# Redesigning a minibinder against a DUF2442 domain-containing protein

Target, a DUF2442 domain-containing protein from the Terrabacteria group: MFHKIKSVTPEKNYRLLVQFSEGTTKQYDVLHLFGKWPAFQELKDTPGLFRCVHVDTGGYGISWNDEIDLECEELWNNGKTIATPFDDLLSFGDATFLWGLNESTLRKAIQYGKLVNGIDVQKFGKQWIITKSAMRREYGEPKNKAVNSKFESLS

Starting binder, 63 residues: MRRVDLSGASPEERRAFVMAALREFAEELGPEYEEDGSTTLEDIKSALRRYVYENYGASLSYR

Co-folded model of the target and the binder:
């Protein structure tokens, strides 16, 4: 399985929120590195440096500067997988696949007020986004497993 | 920037906040994400997370 980093967000207490391309979110604690790797001490000692973190080209790591970086595998192996409210968001394509429905079913549900715009669903550009919570409320438990992100991981 | 503290919030309250933020974000930038139809859900979630961090200072991931 190949892992690539989609985004990294600095958080309080020297933690990172790392989103991987297949959809996994991990929280990584940089504090444990300060005693092992003297270069990482600069993240504490230089105001603002910690917040400068960015994803390296290609998604193979993250960097704060030329001296301080972490590999994707370190973040994957030593990060804690967490649930976030962003995980509850689905595209209509994913939602209809997981629940075994047609998109027309969801569009009609909006029309009839069973799915409330701004609460259960929201249009973003040409896409509709829906919460897992709304899907469970209206249609019960999903019938299928998520496959799309795993296909990206096979390449 | 408006500060939001969700550290004691229920999953439902956090979900409601995310949907409200998504609506704001979609109204400001949604048309611009349509230029070729290649924007994925993960792209939208990544951009939304950054939007929330920059505009509200909120952390929705740690408790």
């Amino acid at each position: 399985m190949f892992h690539k980093i989609k985004s990294v967000t600095p958080e309080k207490n020297y933690r990172l929120l790392v989103q991987f391309s297949e959809g996994t979110t991990k929280q990584y604690d940089v504090l444990h590195l300060f005693g092992k790797w003297p270069a990482f001490q600069e993240l504490k000692d230089t105001p603002g440096l910690f917040r400068c973190v960015h994803v390296d080209t290609g998604g193979y790591g993250i960097s704060w500067n030329d001296e301080i970086d972490l590999e994707c595998e370190e973040l994957w192996n030593n990060g804690k997988t967490i649930a976030t409210p962003f995980d509850d968001l689905l595209s209509f394509g994913d939602a209809t696949f997981l629940w075994g429905l047609n998109e027309s079913t969801l569009r009609k549900a909006i029309q009839y007020g069973k799915l409330v715009n701004g609460i259960d669903v929201q249009k973003f550009g040409k896409q509709w986004i829906i919460t897992k919570s709304a899907m469970r409320r209206e249609y019960g438990e999903p019938k299928n497993k998520a496959v799309n992100s795993k296909f990206e991981s096979l390449s | 920037m408006r500060r939001v503290d969700l550290s004691g919030a229920s999953p439902e309250e956090r979900r409601a906040f995310v949907m409200a933020a998504l609506r704001e974000f979609a109204e400001e930038l949604g048309p611009e994400y349509e230029e070729d139809g290649s924007t994925t859900l993960e792209d939208i979630k990544s951009a939304l997370r950054r939007y929330v961090y920059e505009n509200y200072g909120a952390s929705l991931s740690y408790r």

The site combined target strands with a short helical stretch containing Pro85 and Phe86. Binder helix 1 ran from that stretch to target Phe124, helix 2 reached target Lys6, Gln19 and Leu90, and the binder's tail lay near target Glu11.

All structures and binding changes here were computed by a model that assessed predicted interfaces; none was measured.

## 1. Lys45Phe

The binder bearing Lys45Phe was predicted to engage the target less tightly than its parent, the best design so far. In helix 2, lysine had touched target Phe86 and hydrogen-bonded to its backbone. Phenylalanine cannot donate that bond and met target Ile129 instead, apparently a poor trade. The parent stayed.

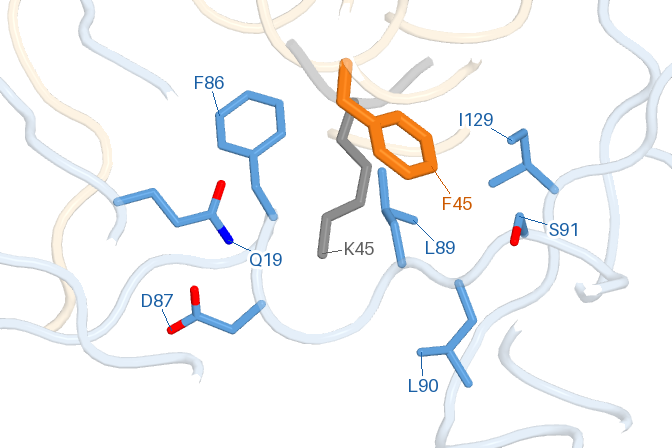
Lys45Phe, with the old side chain in gray, the new in orange and target residues, including Phe86 and Ile129, in blue. In every panel, a dashed line is a polar contact in that particular model; only those that persist from model to model count as bonds in the text.

## 2. Arg23Lys

Arg23Lys was probably indistinguishable from the parent in modelled binding. Both long, positive side chains reached from helix 1 to target Gln122, which may explain the tolerance. Arginine was retained.

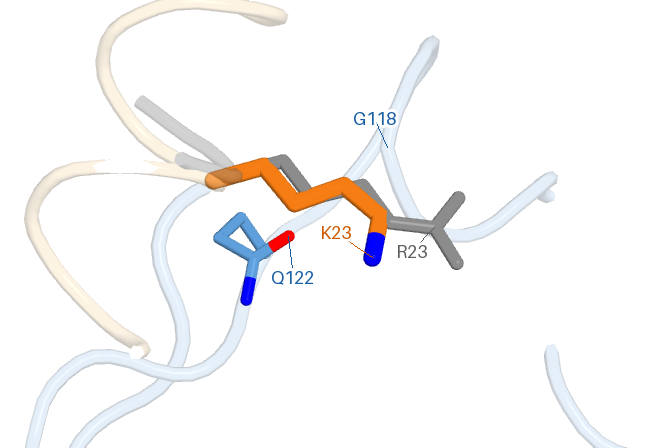
Arg23Lys beside target Gly118 and Gln122.

## 3. Arg14Glu

With Arg14Glu, the binder's predicted hold was essentially unchanged. This helix 1 position rested against target Pro85 with either charge. Neighbouring binder Arg15 lost its salt bridge to target Asp88 without evident net cost. The substitution was not kept.

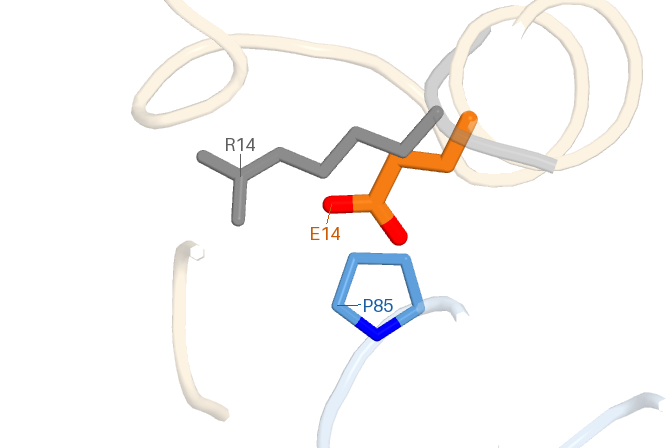
Arg14Glu beside target Pro85.

## 4. Leu60Phe

For Leu60Phe, the computed verdict was neutral. Both residues covered target Pro85 and Phe86 from the tail, and the variant added a hydrogen bond from its backbone to target Glu11. Either hydrophobic side chain seemed adequate, and leucine stayed.

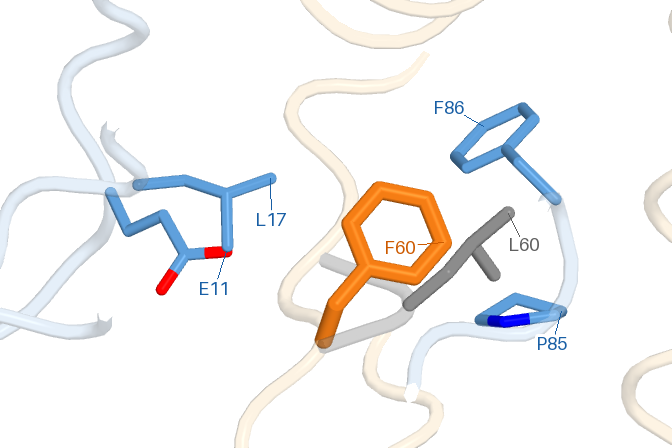
Leu60Phe with target Glu11, Pro85 and Phe86.

## 5. Ser46Ala

Ser46Ala improved predicted binding. In helix 2, serine had only grazed target Lys6, Ser7 and Gln19, whereas alanine sat against Lys6 and hydrogen-bonded through its backbone to Gln19. The backbone of binder Glu42 also gained a bond to that glutamine.

Alanine favors helices and has no hydroxyl to strip of water, so it may have let the helix settle against the strands. This variant became the parent.

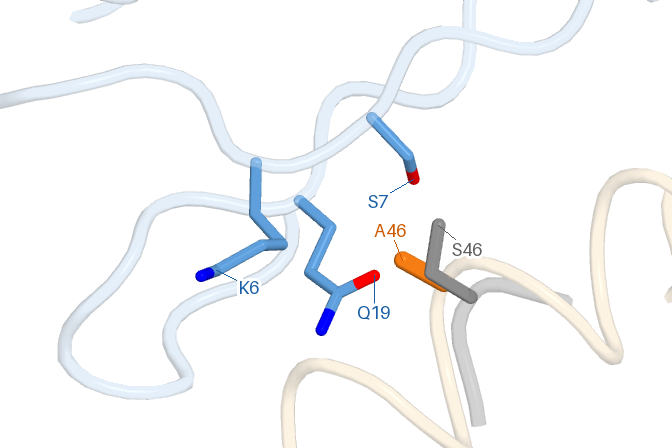
Ser46Ala with target Lys6, Ser7 and Gln19.

## 6. Gly30Gln

The Gly30Gln binder was expected to engage about as tightly as the new parent. Glycine in helix 1 had just brushed target Gly125, and glutamine found no lasting partner despite its reach. Glycine stayed.

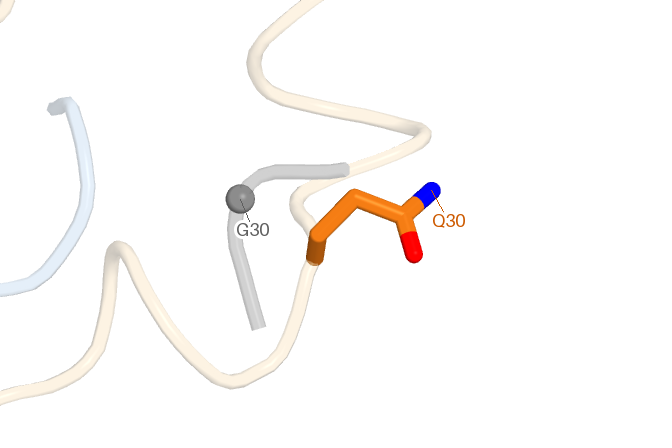
Gly30Gln, with the old binder laid onto the new pose and no target residue close enough to draw.

## 7. Lys45Phe with Ala46 present

Lys45Phe came out far looser than the parent in the model. Lysine had contacted target Leu89; the ring touched Phe86, Leu89 and Ile129, while binder Thr39 lost its backbone hydrogen bond to target Gln127.

This parent already lacked the lysine's bond to Phe86, so losing it cannot explain both results. A bulky, rigid ring may instead have disturbed the surrounding fit. Lysine stayed.

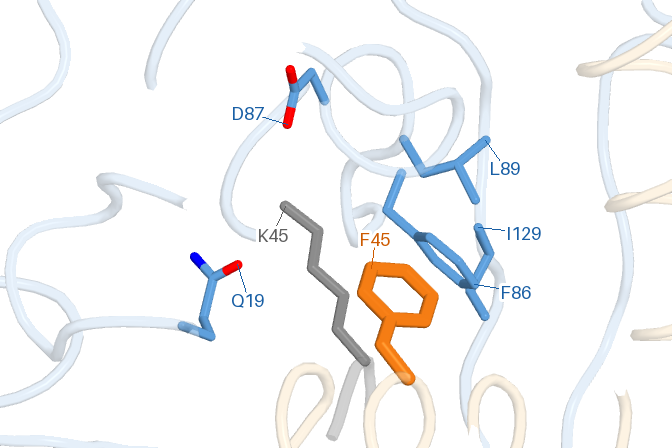
Lys45Phe with target Phe86, Leu89 and Ile129.

## 8. Arg15Ile

With Arg15Ile, the predicted hold tightened. Arginine in helix 1 had lain against target Pro85 and Asp88, forming a salt bridge with the latter. Isoleucine gave up the bridge, kept both neighbours and added target Thr131. Elsewhere, binder Met19 reached target Leu89, and binder Lys45 regained its bond to the backbone of target Phe86.

A compact nonpolar side chain plausibly suited this patch better, since exposed salt bridges often contribute little. The substitution joined Ser46Ala in the parent.

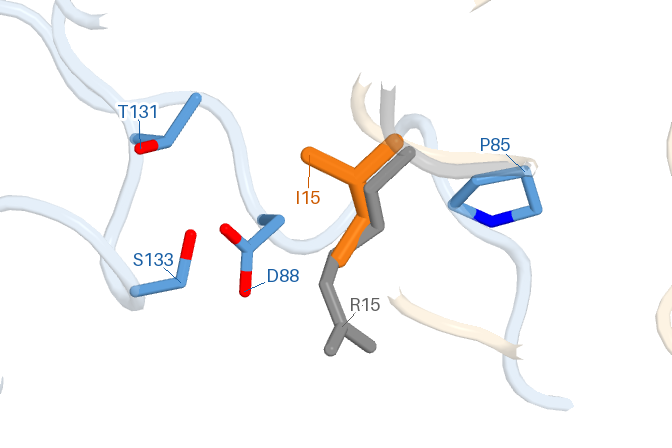
Arg15Ile with target Pro85, Asp88 and Thr131.

## 9. Ser59Thr

The modelled verdict on Ser59Thr was neutral. Both tail residues touched target Thr9 and Glu11 and hydrogen-bonded to the glutamate, consistent with their shared hydroxyl. Threonine also reached target Leu17, to no clear benefit, and was not kept.

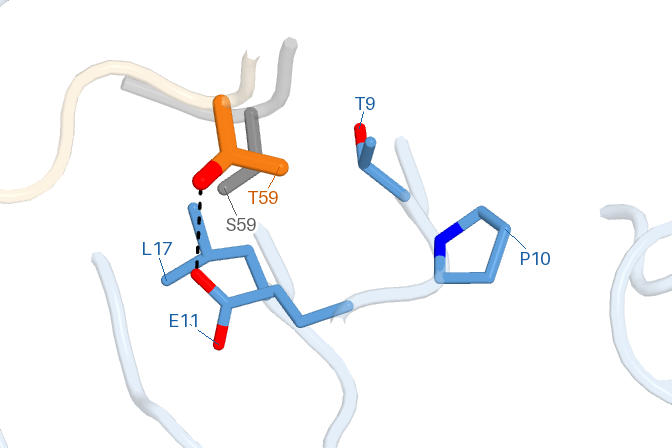
Ser59Thr with target Thr9, Glu11 and Leu17.

## 10. Gly30Gln with Ile15 and Ala46 present

Gly30Gln did essentially nothing to computed binding. A glancing approach to target Gly125 again gave way to no stable contact, suggesting that this position lay at the edge of the interface. The parent stood.

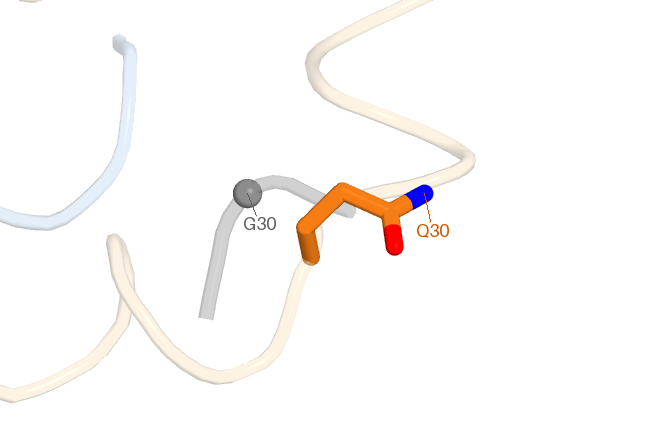
Gly30Gln, with the old binder superimposed on the new pose and no target residue near enough to show.

## 11. Tyr62Lys

The binder bearing Tyr62Lys was predicted to engage less tightly than the parent. Tyrosine in the tail had lain across target Ala83, Thr84 and Pro85, while lysine made no persistent contact. A flexible, charged chain probably could not replace the ring's broad surface. Tyrosine stayed.

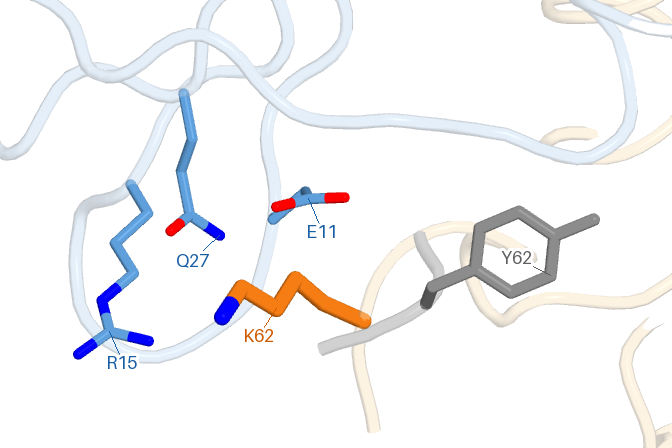
Tyr62Lys, with the old binder laid onto the new pose, near the target's Glu11, Arg15 and Gln27.

## 12. Leu41Gly

The model flagged Leu41Gly as probably looser than the parent. Leucine in helix 2 had nestled against target Leu89 and Leu90; glycine only skimmed target Ser91 and Gln127. Lost hydrophobic contact and a more flexible helix could both have contributed. The variant was dropped.

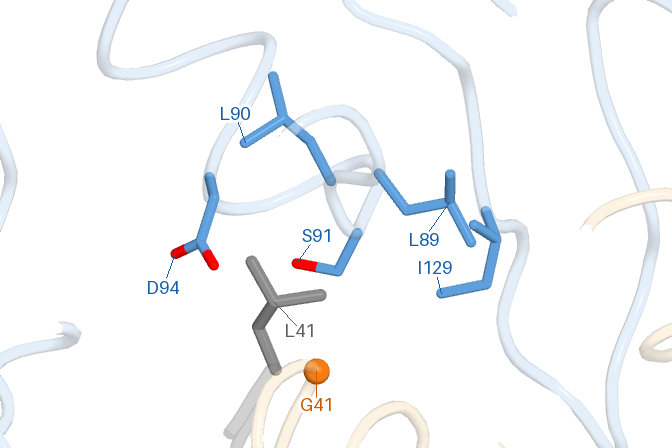
Leu41Gly with target Leu89, Leu90 and Ser91.

## 13. Arg63Lys

With Arg63Lys, the expected hold was about the same. The terminal arginine had sat near the like charge of target Lys80, and lysine had no regular partner. Any repulsion relieved was presumably small, and arginine stayed.

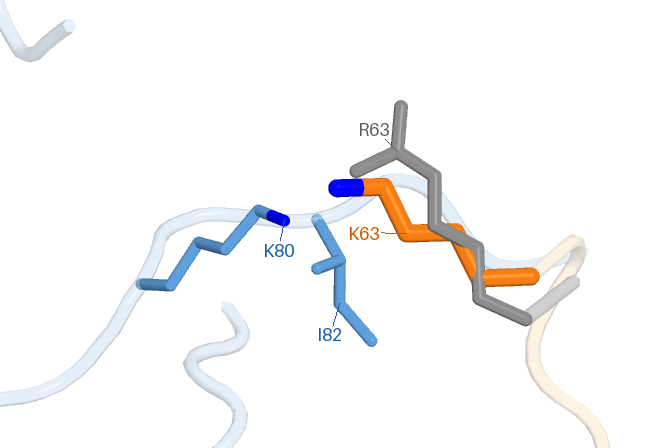
Arg63Lys with target Lys80 and Ile82.

## 14. Leu48Ala

Leu48Ala registered as a loss in predicted binding. Both residues touched target Phe86 from helix 2, so the contact partner alone does not explain the result. Alanine likely covered less of the ring, and binder Met19 also lost touch with target Leu89. Leucine stayed.

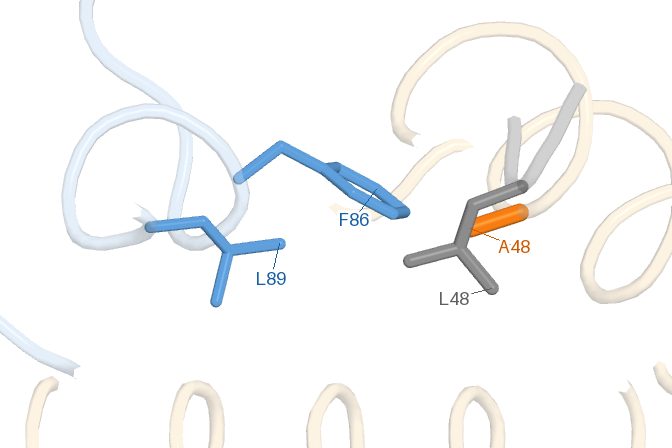
Leu48Ala with target Phe86 and Leu89.

## 15. Tyr62Phe

Tyr62Phe made essentially no difference to modelled binding. Phenylalanine preserved the contacts with target Ala83, Thr84 and Pro85. Alongside the lysine result, this suggested that the ring mattered and its hydroxyl was dispensable. The parent was retained.

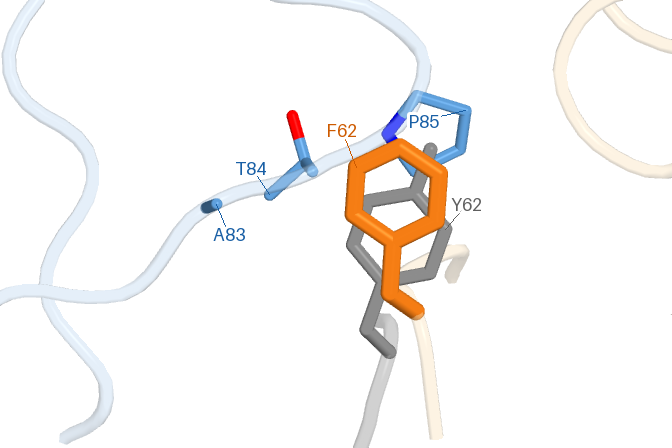
Tyr62Phe with target Ala83, Thr84 and Pro85.

## 16. Glu42Leu

The Glu42Leu binder was computed to engage less tightly than the parent. In helix 2, glutamate had touched target Gly23 and hydrogen-bonded to target Gln19 through both side chain and backbone. Leucine met target Ser21 instead, which apparently did not repay the lost bonds. Glutamate stayed.

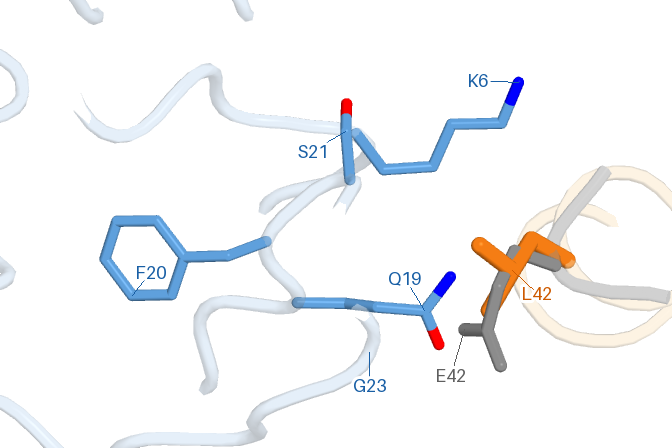
Glu42Leu with target Gln19, Ser21 and Gly23.

## 17. Leu41Tyr

Leu41Tyr was flagged as far looser than the parent in predicted binding. Tyrosine kept leucine's contacts with target Leu89 and Leu90, hydrogen-bonded to their backbones and reached Ser91 and Ile129. However, binder Glu42 lost its backbone bond to target Gln19, and binder Lys45 its bond to target Phe86.

The larger ring may have won its own contacts by shifting helix 2 at its neighbours' expense. It was not carried forward.

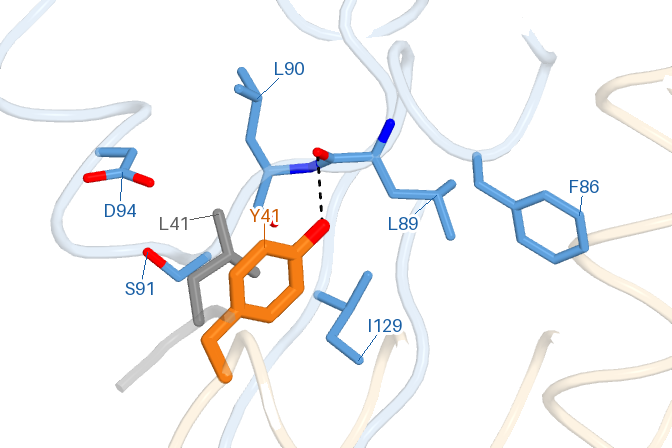
Leu41Tyr with target Leu89, Leu90, Ser91 and Ile129.

## 18. Glu42Ile

With Glu42Ile, the modelled hold loosened. Isoleucine touched target Lys6, Ser21 and Gly23 but, like leucine, lacked glutamate's hydrogen bonds to target Gln19. Different nonpolar shapes faring alike pointed to a need for polar chemistry here. Glutamate stayed.

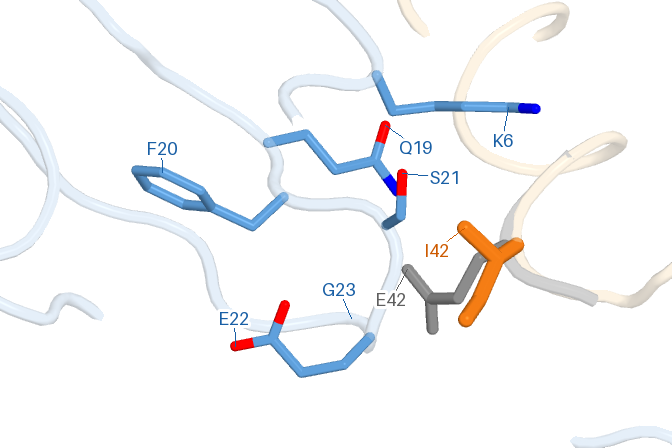
Glu42Ile with target Lys6, Gln19, Ser21 and Gly23.

## The final design and what the target wants

The best design was variant 8, carrying Ser46Ala and Arg15Ile. It was predicted to bind far better than the starting binder, and its interface was modelled with confidence.

Final sequence: MRRVDLSGASPEERIAFVMAALREFAEELGPEYEEDGSTTLEDIKAALRRYVYENYGASLSYR

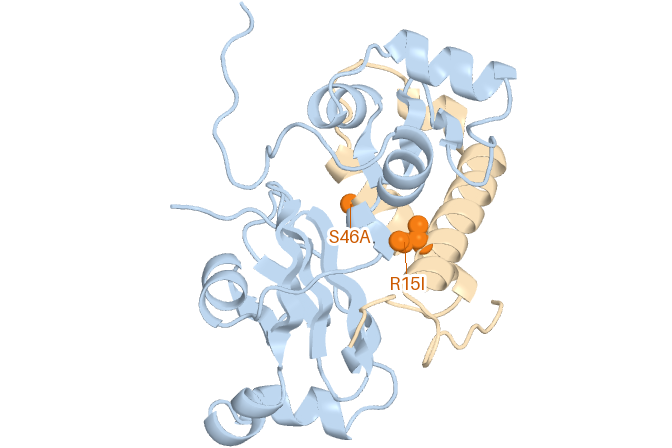
The whole final complex, with the target pale blue, the binder pale orange and the side chains of binder Ile15 and Ala46 as orange spheres.

The predictions favor hydrophobic cover around target Pro85, Phe86 and Leu89: isoleucine at binder position 15, leucine at 41 and 48, leucine or phenylalanine at 60, and an aromatic ring at 62. Binder Leu22, Phe25, Ala26, Tyr33 and Ile44 surrounded target Phe124, though no substitution tested them. Near target Lys6 and Gln19, the preference is for a small alanine at 46 and a hydrogen-bonding glutamate at 42. Binder positions 14, 23, 30, 59 and 63 tolerated the substitutions tried.

The predictions argue against shrinking binder Leu41 or Leu48, putting lysine at 62, or making 42 nonpolar. Above all, they favor keeping Leu41 and the flexible Lys45 over aromatic replacements, which could add local contacts while much weakening predicted binding.